Interviewer: The target is a nucleotidyltransferase from Cyanophyceae: MATNRDAEAILDIVDAAQQIQRAVRALTLEAFQSDREKQAAVLYFYIIIGEATKRVSTELRSQFPDIPWRDMAGLRDIAAHQYDRVDLETIWIITQTSIPDLLTRLEPLLEPPEESQ

The starting antibody Fv, numbered sequentially along each chain: VH: EVKLQESGPGLVAPSQSLSITCTVSGFSLLDYAVNWVRQPPGKGLEWLGMITRMSLKSYNSALKSRLSISKDNSKSQVFLKMNSLQTDDTARYYCARNLSRGEYFGLDYWGQGTSVTVSS VL: DIELTQSPASLAVSLGQRATISCRASKSVLKNGNEQLFWYQQKPGQPPKLLIYLASNRASGVPDRFWGSGSGTDFTLNIHPVEEEDAATYYCQHGDETVYTFGAGTKLEIK

Predicted structure:
């Protein structure tokens, strides 16, 4: 059973991931590479994902080994340490392929019984 | 069946760039990290770098300025690029999969490796 | 960054005897309750093969005559009884989220 702290952390992760998707919606890689405001927003939300992941209990993490918890926690470090020479192509690839997969893997943790019909 | 296979140029001139492709099957690159390791003839193993499930990257600090690792999850391919080759970059180059999806930092499946000779 | 020192660089062991290979880390390899130390066997012309994970666990298909032990900074790989097919070079390895390191290797020869 997830704790309230775990539930809050998962919601923060999902919200941040969805904000990243909204920020890059309809952009090309070239457009993203030339838009510092979008870049800053995306990197900020990656920091949020990384920090929120560190708050998730080891007990919950062990129950869902398919979720890449280690990589998620590491997203803060890459976003925070790359602002001078941000590897935008890597950030783009993570955003385009890994973020949708992550949201799918997190879905079971978000569906409380009371929301089902 | 888990498999990894490297494909590279074989012979490269000094100062040129090396590109090697690791093609994987039997697992998803969204589930496992992949590492690059090289071995000069008659010598030991040297870790070059890795790319994680979510495409985070790390490199051997001594080589970082010359290395680039990337992947294409949909094609099940991992790429290594190394610039400014010298003769002491002559080695067999391996890709290897991390043991687990999580917190074990060992390498359970290795490709056969591809030989790269740097010679004029 | 952790350095791994293997000893000896080579050894020759008679069939049926025990081979003991040492790997010493410059810092503790313990992380979240796990000793992040791994052993590999490499025969000539072949890629390395994982033998031991997390210091003491045998990988799939590895005979029980191979075993690892140790904690913190000092680790050993033992082979007993040594068989002809064990002639190979053995490597220890450590890894974390950002850096992987191999020992220099130990060559085992059969007398």
């Amino acid at each position: 059973m997830a704790t309230n702290r775990d539930a809050e952390a998962i919601l923060d992760i999902v919200d941040a991931a969805q904000q990243i998707q909204r920020a890059v919606r309809a952009l090309t890689l070239e457009a993203f590479q030339s838009d510092r405001e979008k870049q800053a927003a995306v990197l900020y939300f990656y920091i949020i994902i990384g920090e929120a992941t560190k708050r998730v209990s080891t007990e919950l993490r062990s129950q869902f080994p398919d979720i890449p918890w280690r990589d998620m926690a590491g997203l803060r470090d890459i976003a925070a340490h790359q602002y001078d020479r941000v590897d935008l192509e890597t950030i783009w690839i993570i955003t385009q392929t890994s973020i949708p997969d992550l949201l799918t893997r997190l879905e079971p943790l978000l569906e409380p019984p009371e929301e089902s019909q | 069946e888990v498999k990894l296979q490297e494909s590279g140029p074989g012979l490269v001139a000094p100062s040129q760039s090396l590109s090697i492709t690791c093609t994987v099957s039997g697992f998803s690159l969204l589930d496992y990290a992949v590492n690059w390791v090289r071995q000069p003839p008659g010598k030991g193993l040297e870790w070059l770098g890795m790319i994680t499930r979510m495409s985070l990257k790390s490199y051997n600090s001594a080589l970082k300025s010359r290395l680039s690792i990337s992947k294409d999850n949909s094609k099940s391919q991992v790429f290594l690029k190394m610039n400014s080759l010298q003769t002491d970059d002559t080695a067999r180059y391996y890709c290897a999969r991390n043991l687990s999806r999580g917190e074990y930092f060992g390498l359970d499946y290795w490709g056969q490796g591809t030989s790269v000779t740097v010679s004029s | 960054d952790i350095e791994l020192t293997q000893s000896p660089a080579s050894l020759a062991v008679s069939l049926g005897q025990r081979a003991t290979i040492s790997c010493r880390a410059s810092k503790s390899v313990l992380k979240n309750g796990n000793e992040q130390l791994f052993w590999y066997q490499q025969k000539p012309g072949q890629p390395p093969k994982l033998l031991i994970y997390l210091a003491s666990n045998r990988a799939s298909g590895v005979p029980d005559r191979f075993w690892g032990s140790g904690s913190g900074t000092d680790f050993t790989l033992n082979i007993h009884p040594v068989e002809e097919e064990d002639a190979a070079t053995y490597y220890c390895q450590h890894g974390d989220e950002t850096v992987y390191t191999f020992g220099a290797g130990t060559k085992l020869e059969i007398k």

Designer: All structures and binding effects here are computed predictions, not laboratory measurements.

Interviewer: Heavy-chain Asp31, in CDR-H1, forms a salt bridge with target Arg105. Would D31E be a step backward?

Designer: Yes, predicted binding worsens sharply, and the antibody has no reliable placement. Glutamate keeps the charge but is a carbon longer, so the site may need aspartate's shorter reach.

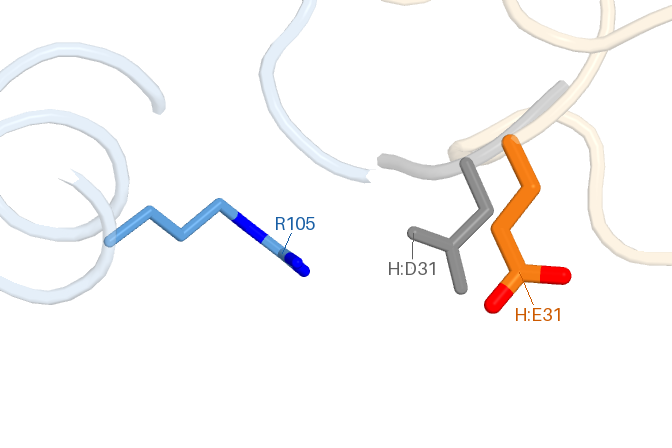
Heavy-chain D31E beside target Arg105, with the old side chain gray, the new one orange and target residues blue. These views use one predicted model apiece and draw its polar contacts as dashes; some don't hold up in repeat predictions, and the text doesn't count them.

Interviewer: Heavy-chain Tyr59 in CDR-H2 and light-chain Thr98 in CDR-L3 have no steady target contacts. What's the effect of heavy-chain Y59W/light-chain T98F?

Designer: Positive, as predicted, and this becomes the baseline. Trp59 lies against target Arg85, while Phe98 finds no steady partner. A broad indole ring suits arginine's flat, charged end, but the two substitutions share the credit.

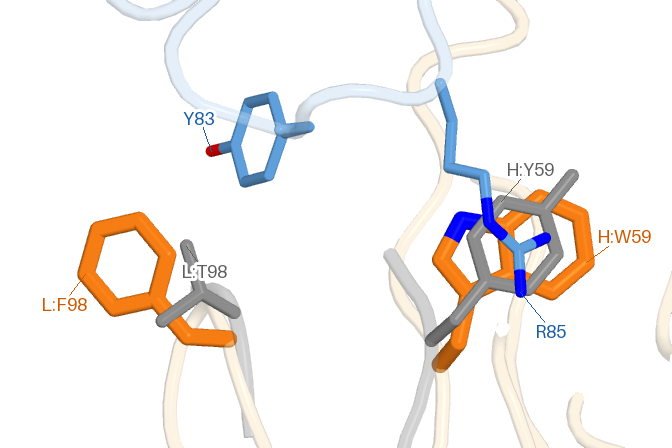
Heavy-chain Y59W/light-chain T98F, with target Tyr83 and Arg85.

Interviewer: Heavy-chain Lys57, in CDR-H2, hydrogen-bonds to target Thr90. Does K57T compromise recognition?

Designer: Yes, predicted recognition suffers. Thr57 loses that bond and only grazes target Ile78. It is probably too short to stand in for lysine.

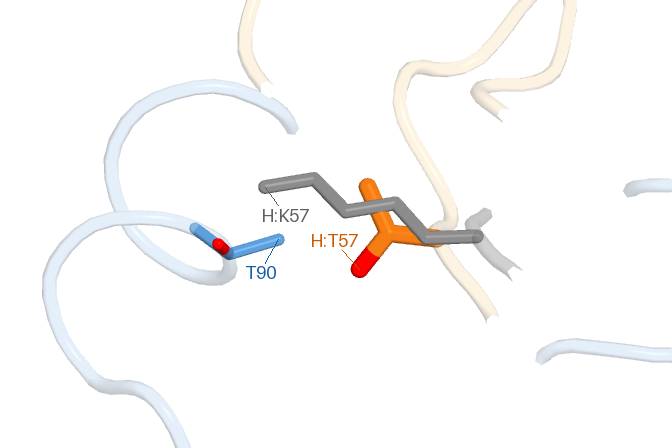
Heavy-chain K57T near target Thr90.

Interviewer: Heavy-chain Trp59 rests on target Arg85, and light-chain Phe98 has no steady contact. What happens with heavy-chain W59Y/light-chain F98I?

Designer: Predicted binding gets weaker. Neither new residue holds the target steadily. Losing the Arg85 contact is a plausible cause, though the light-chain substitution may contribute.

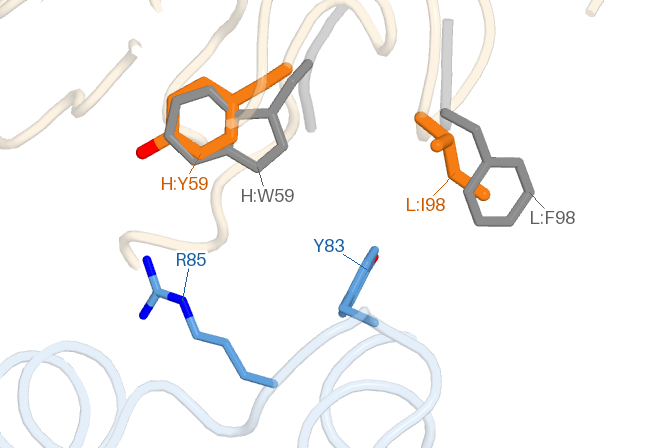
Heavy-chain W59Y/light-chain F98I, with target Tyr83 and Arg85.

Interviewer: Heavy-chain Arg53, in CDR-H2, leans on target Pro68, hydrogen-bonds to the backbone of Asp66, and bonds through its own backbone to Asp71. It also sits near the like-charged target Arg105. Does R53G tend to improve or spoil binding?

Designer: It spoils predicted binding badly, leaving no trustworthy pose. Glycine has no side chain to cover Pro68 and may loosen the loop, which seems to outweigh any relief from charge repulsion.

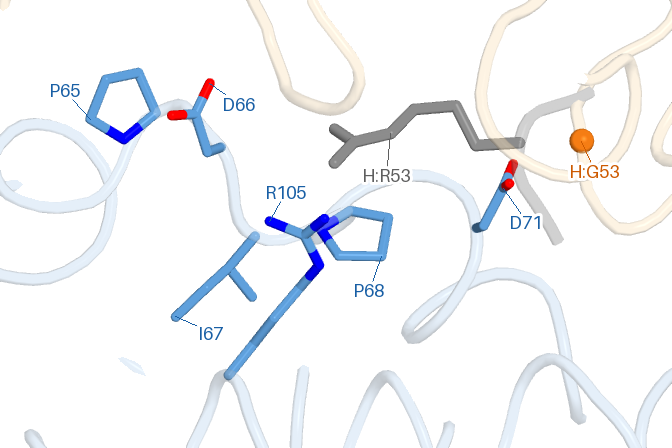
Heavy-chain R53G, with target Asp66, Pro68, Asp71 and Arg105.

Interviewer: Heavy-chain Leu56, also in CDR-H2, nestles against target Asp71, Gly74 and Ile78. If the binder carried L56I, would binding get stronger?

Designer: No, it is expected to weaken. Ile56 keeps Asp71 and Ile78 but loses Gly74. A glycine leaves a hollow on a helix surface, and leucine, branching farther from its backbone, probably fills it better.

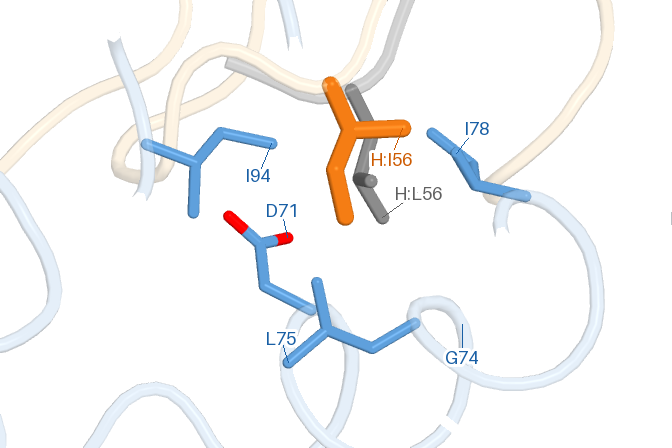
Heavy-chain L56I, with target Asp71, Gly74 and Ile78.

Interviewer: With Leu56 still in that hollow and Trp59 on target Arg85, would heavy-chain L56K/W59Y be a step backward?

Designer: Yes, a large one in the prediction, with no dependable binding arrangement. Tyr59 has been compatible with docking before, so I suspect the lysine, which would put a charge against a largely nonpolar patch. This round doesn't isolate it, though.

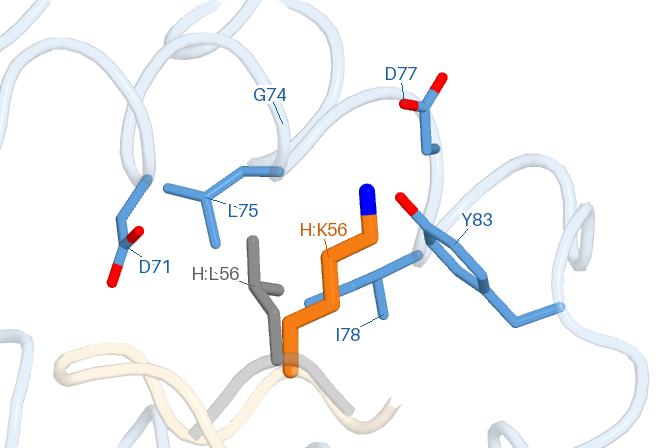
Heavy-chain L56K laid onto the earlier design's pose, with target Asp71, Gly74, Leu75 and Ile78.

Interviewer: Heavy-chain Leu30, in CDR-H1, touches target Asp101, and the backbone of heavy-chain Gly102, in CDR-H3, hydrogen-bonds to target Arg70. What's the effect of L30S/G102Y?

Designer: Negative, strongly so in the model, which cannot place the antibody with confidence. Tyrosine might crowd the loop or disfavor a bend that glycine allows, but I can't separate that from the change at position 30.

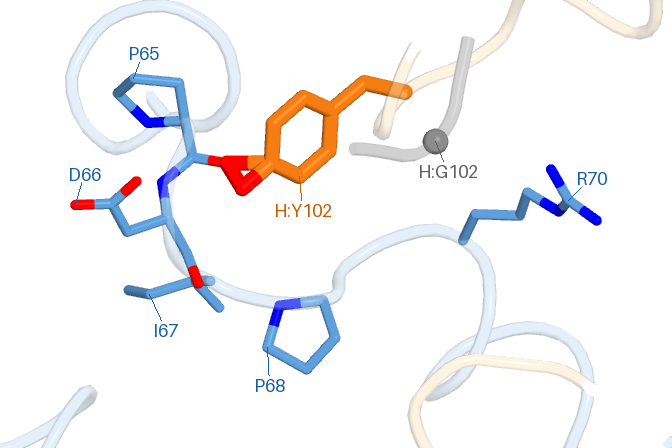
Heavy-chain G102Y, with target Pro65 through Pro68 and Arg70.

Interviewer: Heavy-chain Asn98, in CDR-H3, has no steady target contact. Does N98D compromise recognition?

Designer: No, predicted recognition improves, and we carry it forward. Asp98 forms a salt bridge with target Arg70, adding a complementary charge with almost no change in size. That may organize the neighborhood: light-chain Glu97 gains a backbone hydrogen bond to Arg70, and light-chain Phe98 now meets Arg70 and Gly74.

Heavy-chain Arg101 also moves clear of the like-charged target Arg105, while heavy-chain Leu30 and Met54 lose touch with target Asp101 and Met72, respectively.

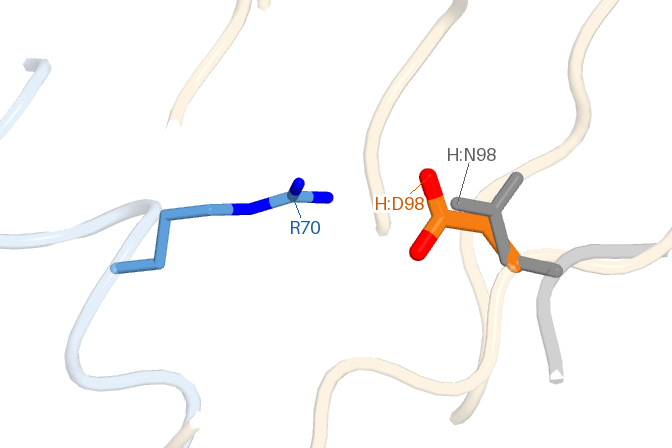
Heavy-chain N98D beside target Arg70.

Interviewer: Heavy-chain Ser55, in CDR-H2, only brushes target Thr90, Ile93 and Ile94. What happens if we go with S55V?

Designer: Predicted binding improves, giving a new baseline. Val55 settles against both isoleucines, whose greasy surface likely suits it better than a hydroxyl. Next door, heavy-chain Met54 gains contact with target Leu102 and a backbone hydrogen bond to Ser98.

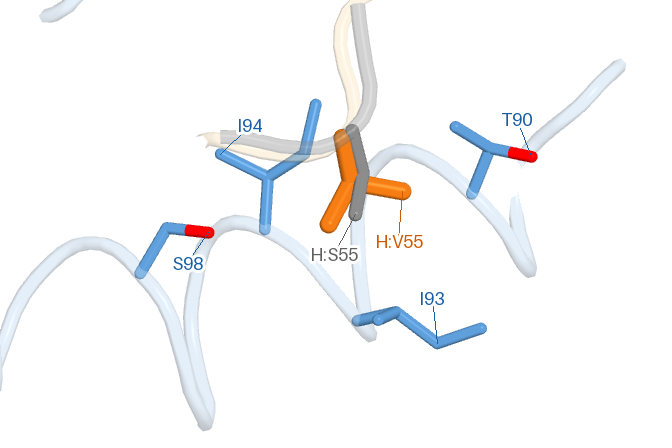
Heavy-chain S55V, with target Thr90, Ile93, Ile94 and Ser98.

Interviewer: Heavy-chain Leu30 now just skims target Arg105. Heavy-chain Arg53 retains its contacts with target Asp66, Pro68 and Asp71, and remains close to Arg105. Can you tell me whether L30T/R53M helps or hurts?

Designer: It helps predicted binding, and both substitutions join the baseline. Thr30 makes a backbone hydrogen bond to Arg105. Met53 gives up the old hydrogen bonds but still covers Pro68, without a positive charge near Arg105. Together with the glycine result, that suggests position 53 needs bulk more than charge, although either substitution could drive this gain.

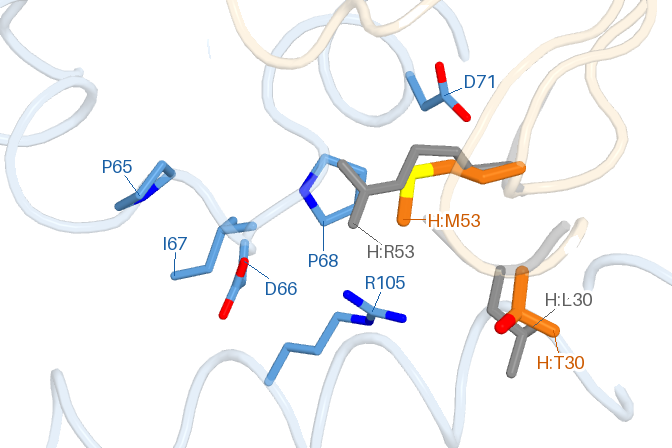
Heavy-chain L30T/R53M, with target Asp66, Pro68, Asp71 and Arg105.

Interviewer: Heavy-chain Leu56 now contacts target Asp71, Gly74, Leu75 and Ile78, while heavy-chain Trp59 spans Gln82 and Arg85. Would binding get stronger with L56K/W59L?

Designer: No, it is predicted to weaken greatly, with no convincing pose. Both variants containing Lys56 behave this way, which fits a dislike of charge there, but both also remove the tryptophan.

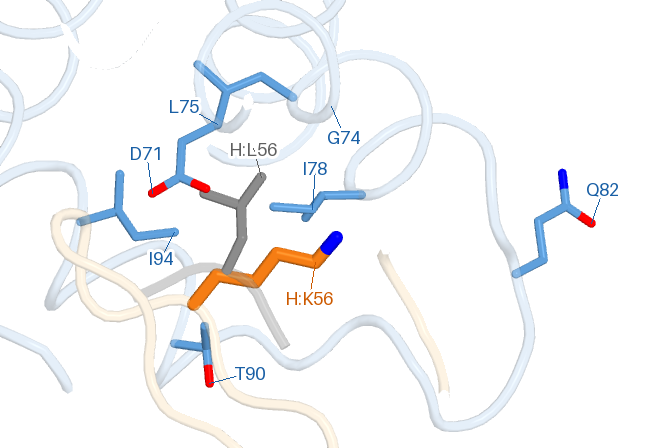
Heavy-chain L56K, with target Asp71, Gly74, Leu75 and Ile78.

Interviewer: Heavy-chain Ser100, in CDR-H3, sits against target Arg70 and hydrogen-bonds to it. Would S100N be a step backward?

Designer: No, the prediction is more like standing still, so the baseline stays. Asn100 remains against Arg70, with a backbone hydrogen bond, and light-chain Glu97 gains contact there too. Heavy-chain Val55 loses target Ile94, and heavy-chain Lys64 loses a backbone bond to target Arg85. These shifts may be minor or may cancel.

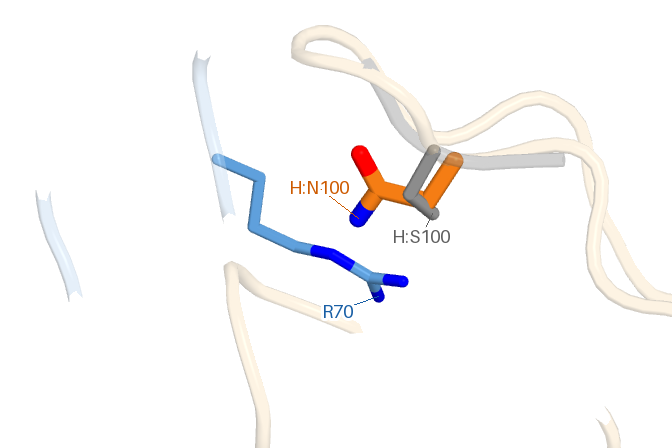
Heavy-chain S100N beside target Arg70.

Interviewer: Light-chain Phe98 lies across target Arg70 and Gly74. What's the verdict on F98L?

Designer: Negative for predicted binding. Leu98 touches target Asp77 instead, and heavy-chain Val55 loses Ile94. This substitution comes alone, so it supports a role for the ring, whose flat face probably fits the arginine and glycine better than a branched chain does.

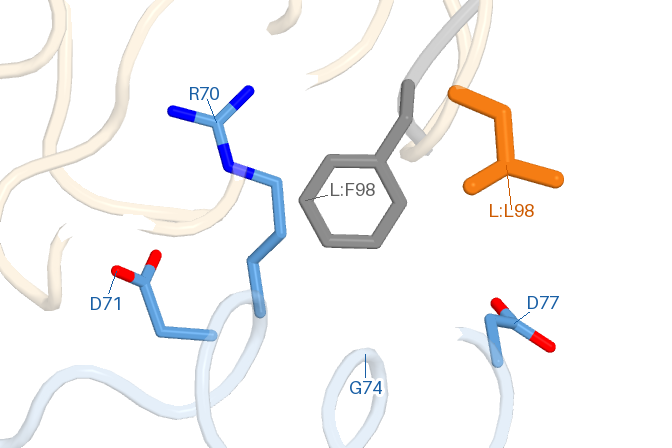
Light-chain F98L, with target Arg70, Gly74 and Asp77.

Interviewer: Heavy-chain Thr30 has that backbone hydrogen bond to target Arg105. Does T30R compromise recognition?

Designer: No, predicted recognition is essentially unaffected, and we keep threonine. Arg30 makes the same bond, and a backbone interaction may care little about the side chain. Heavy-chain Val55, Lys57 and Lys64 lose contacts with target Ile94, Thr90 and Arg85, respectively, at no evident cost.

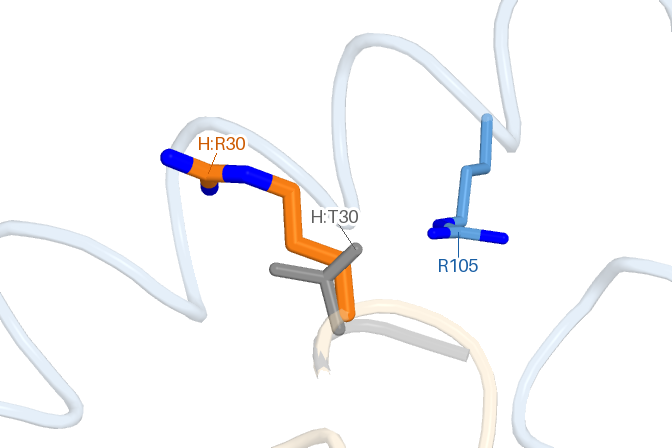
Heavy-chain T30R beside target Arg105.

Interviewer: Back at heavy-chain Ser100, which touches and hydrogen-bonds to target Arg70, what happens with S100T?

Designer: Nothing really; predicted binding is roughly unchanged, and serine stays. Thr100 rests against Arg70 without the hydrogen bond, so that bond seems dispensable. Heavy-chain Val55 again loses Ile94, a contact that evidently comes and goes without deciding the outcome.

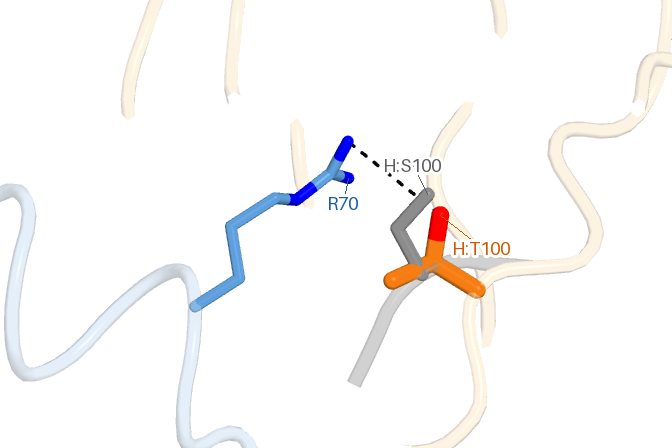
Heavy-chain S100T beside target Arg70.

Interviewer: In CDR-L3, light-chain Phe98 covers target Arg70 and Gly74, and light-chain Tyr100 hydrogen-bonds to Arg70. Does F98I/Y100F tend to improve or spoil binding?

Designer: It spoils predicted binding severely. Ile98 shifts to target Asp77, and Phe100, lacking the hydroxyl, hardly reaches Arg70. Light-chain Glu97 loses its backbone bond to Arg70, heavy-chain Thr30 loses its bond to Arg105, and heavy-chain Val55 slips off Ile94.

New contacts don't compensate: heavy-chain Glu103 forms a salt bridge with target Arg61, heavy-chain Phe105 meets Arg70, and light-chain Glu97 meets Gly74. The likeliest cause is a loosened light-chain grip on Arg70, though each substitution's share is unclear.

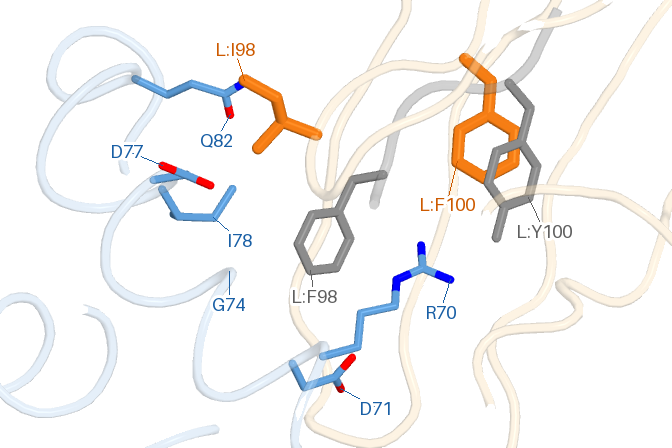
Light-chain F98I/Y100F, with target Arg70, Gly74 and Asp77.

Interviewer: Which design comes out best overall?

Designer: The baseline from round eleven, carrying heavy-chain L30T/R53M/S55V/Y59W/N98D and light-chain T98F. It has a confidently modelled interface and is predicted to bind far better than the start.

Its sequence is: VH: EVKLQESGPGLVAPSQSLSITCTVSGFSLTDYAVNWVRQPPGKGLEWLGMITMMVLKSWNSALKSRLSISKDNSKSQVFLKMNSLQTDDTARYYCARDLSRGEYFGLDYWGQGTSVTVSS VL: DIELTQSPASLAVSLGQRATISCRASKSVLKNGNEQLFWYQQKPGQPPKLLIYLASNRASGVPDRFWGSGSGTDFTLNIHPVEEEDAATYYCQHGDEFVYTFGAGTKLEIK

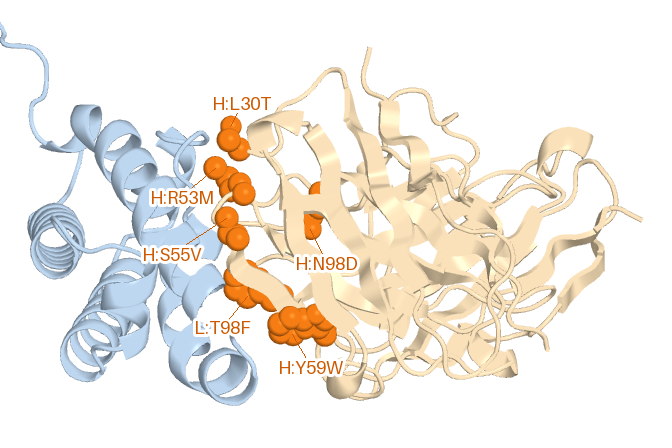
The whole final complex, with the target pale blue, the binder pale orange and side chains that differ from the start as orange spheres.

Interviewer: So what does this target want from a binder?

Designer: The predictions favor surrounding target Arg70 from both chains: a negative charge from heavy-chain Asp98, an aromatic face from light-chain Phe98 and, less certainly, the hydroxyl of light-chain Tyr100. Heavy-chain position 100 accepts serine, asparagine or threonine. At target Arg105 they favor the short acidic side chain of heavy-chain Asp31, while heavy-chain position 30 takes threonine or arginine equally well.

Along heavy-chain CDR-H2, they favor well-fitted nonpolar side chains: Met53 on target Pro68, Met54 between Pro68 and Leu102, Val55 against Ile93 and Ile94, and Leu56 over Gly74 and Ile78. Beside these, heavy-chain Thr52 hydrogen-bonds to target Asp71, Lys57 supplies a long polar reach to Thr90, and Trp59 lays a broad ring on Gln82 and Arg85.

They argue against glutamate at heavy-chain 31, glycine at 53, isoleucine at 56 and threonine at 57, and against replacing the light-chain Phe98 ring with a branched chain. Lysine at heavy-chain 56 and tyrosine at heavy-chain 102 also look risky, though each appears only alongside another substitution. Even swaps that preserve charge or greasiness can weaken predicted binding here when they change length or shape.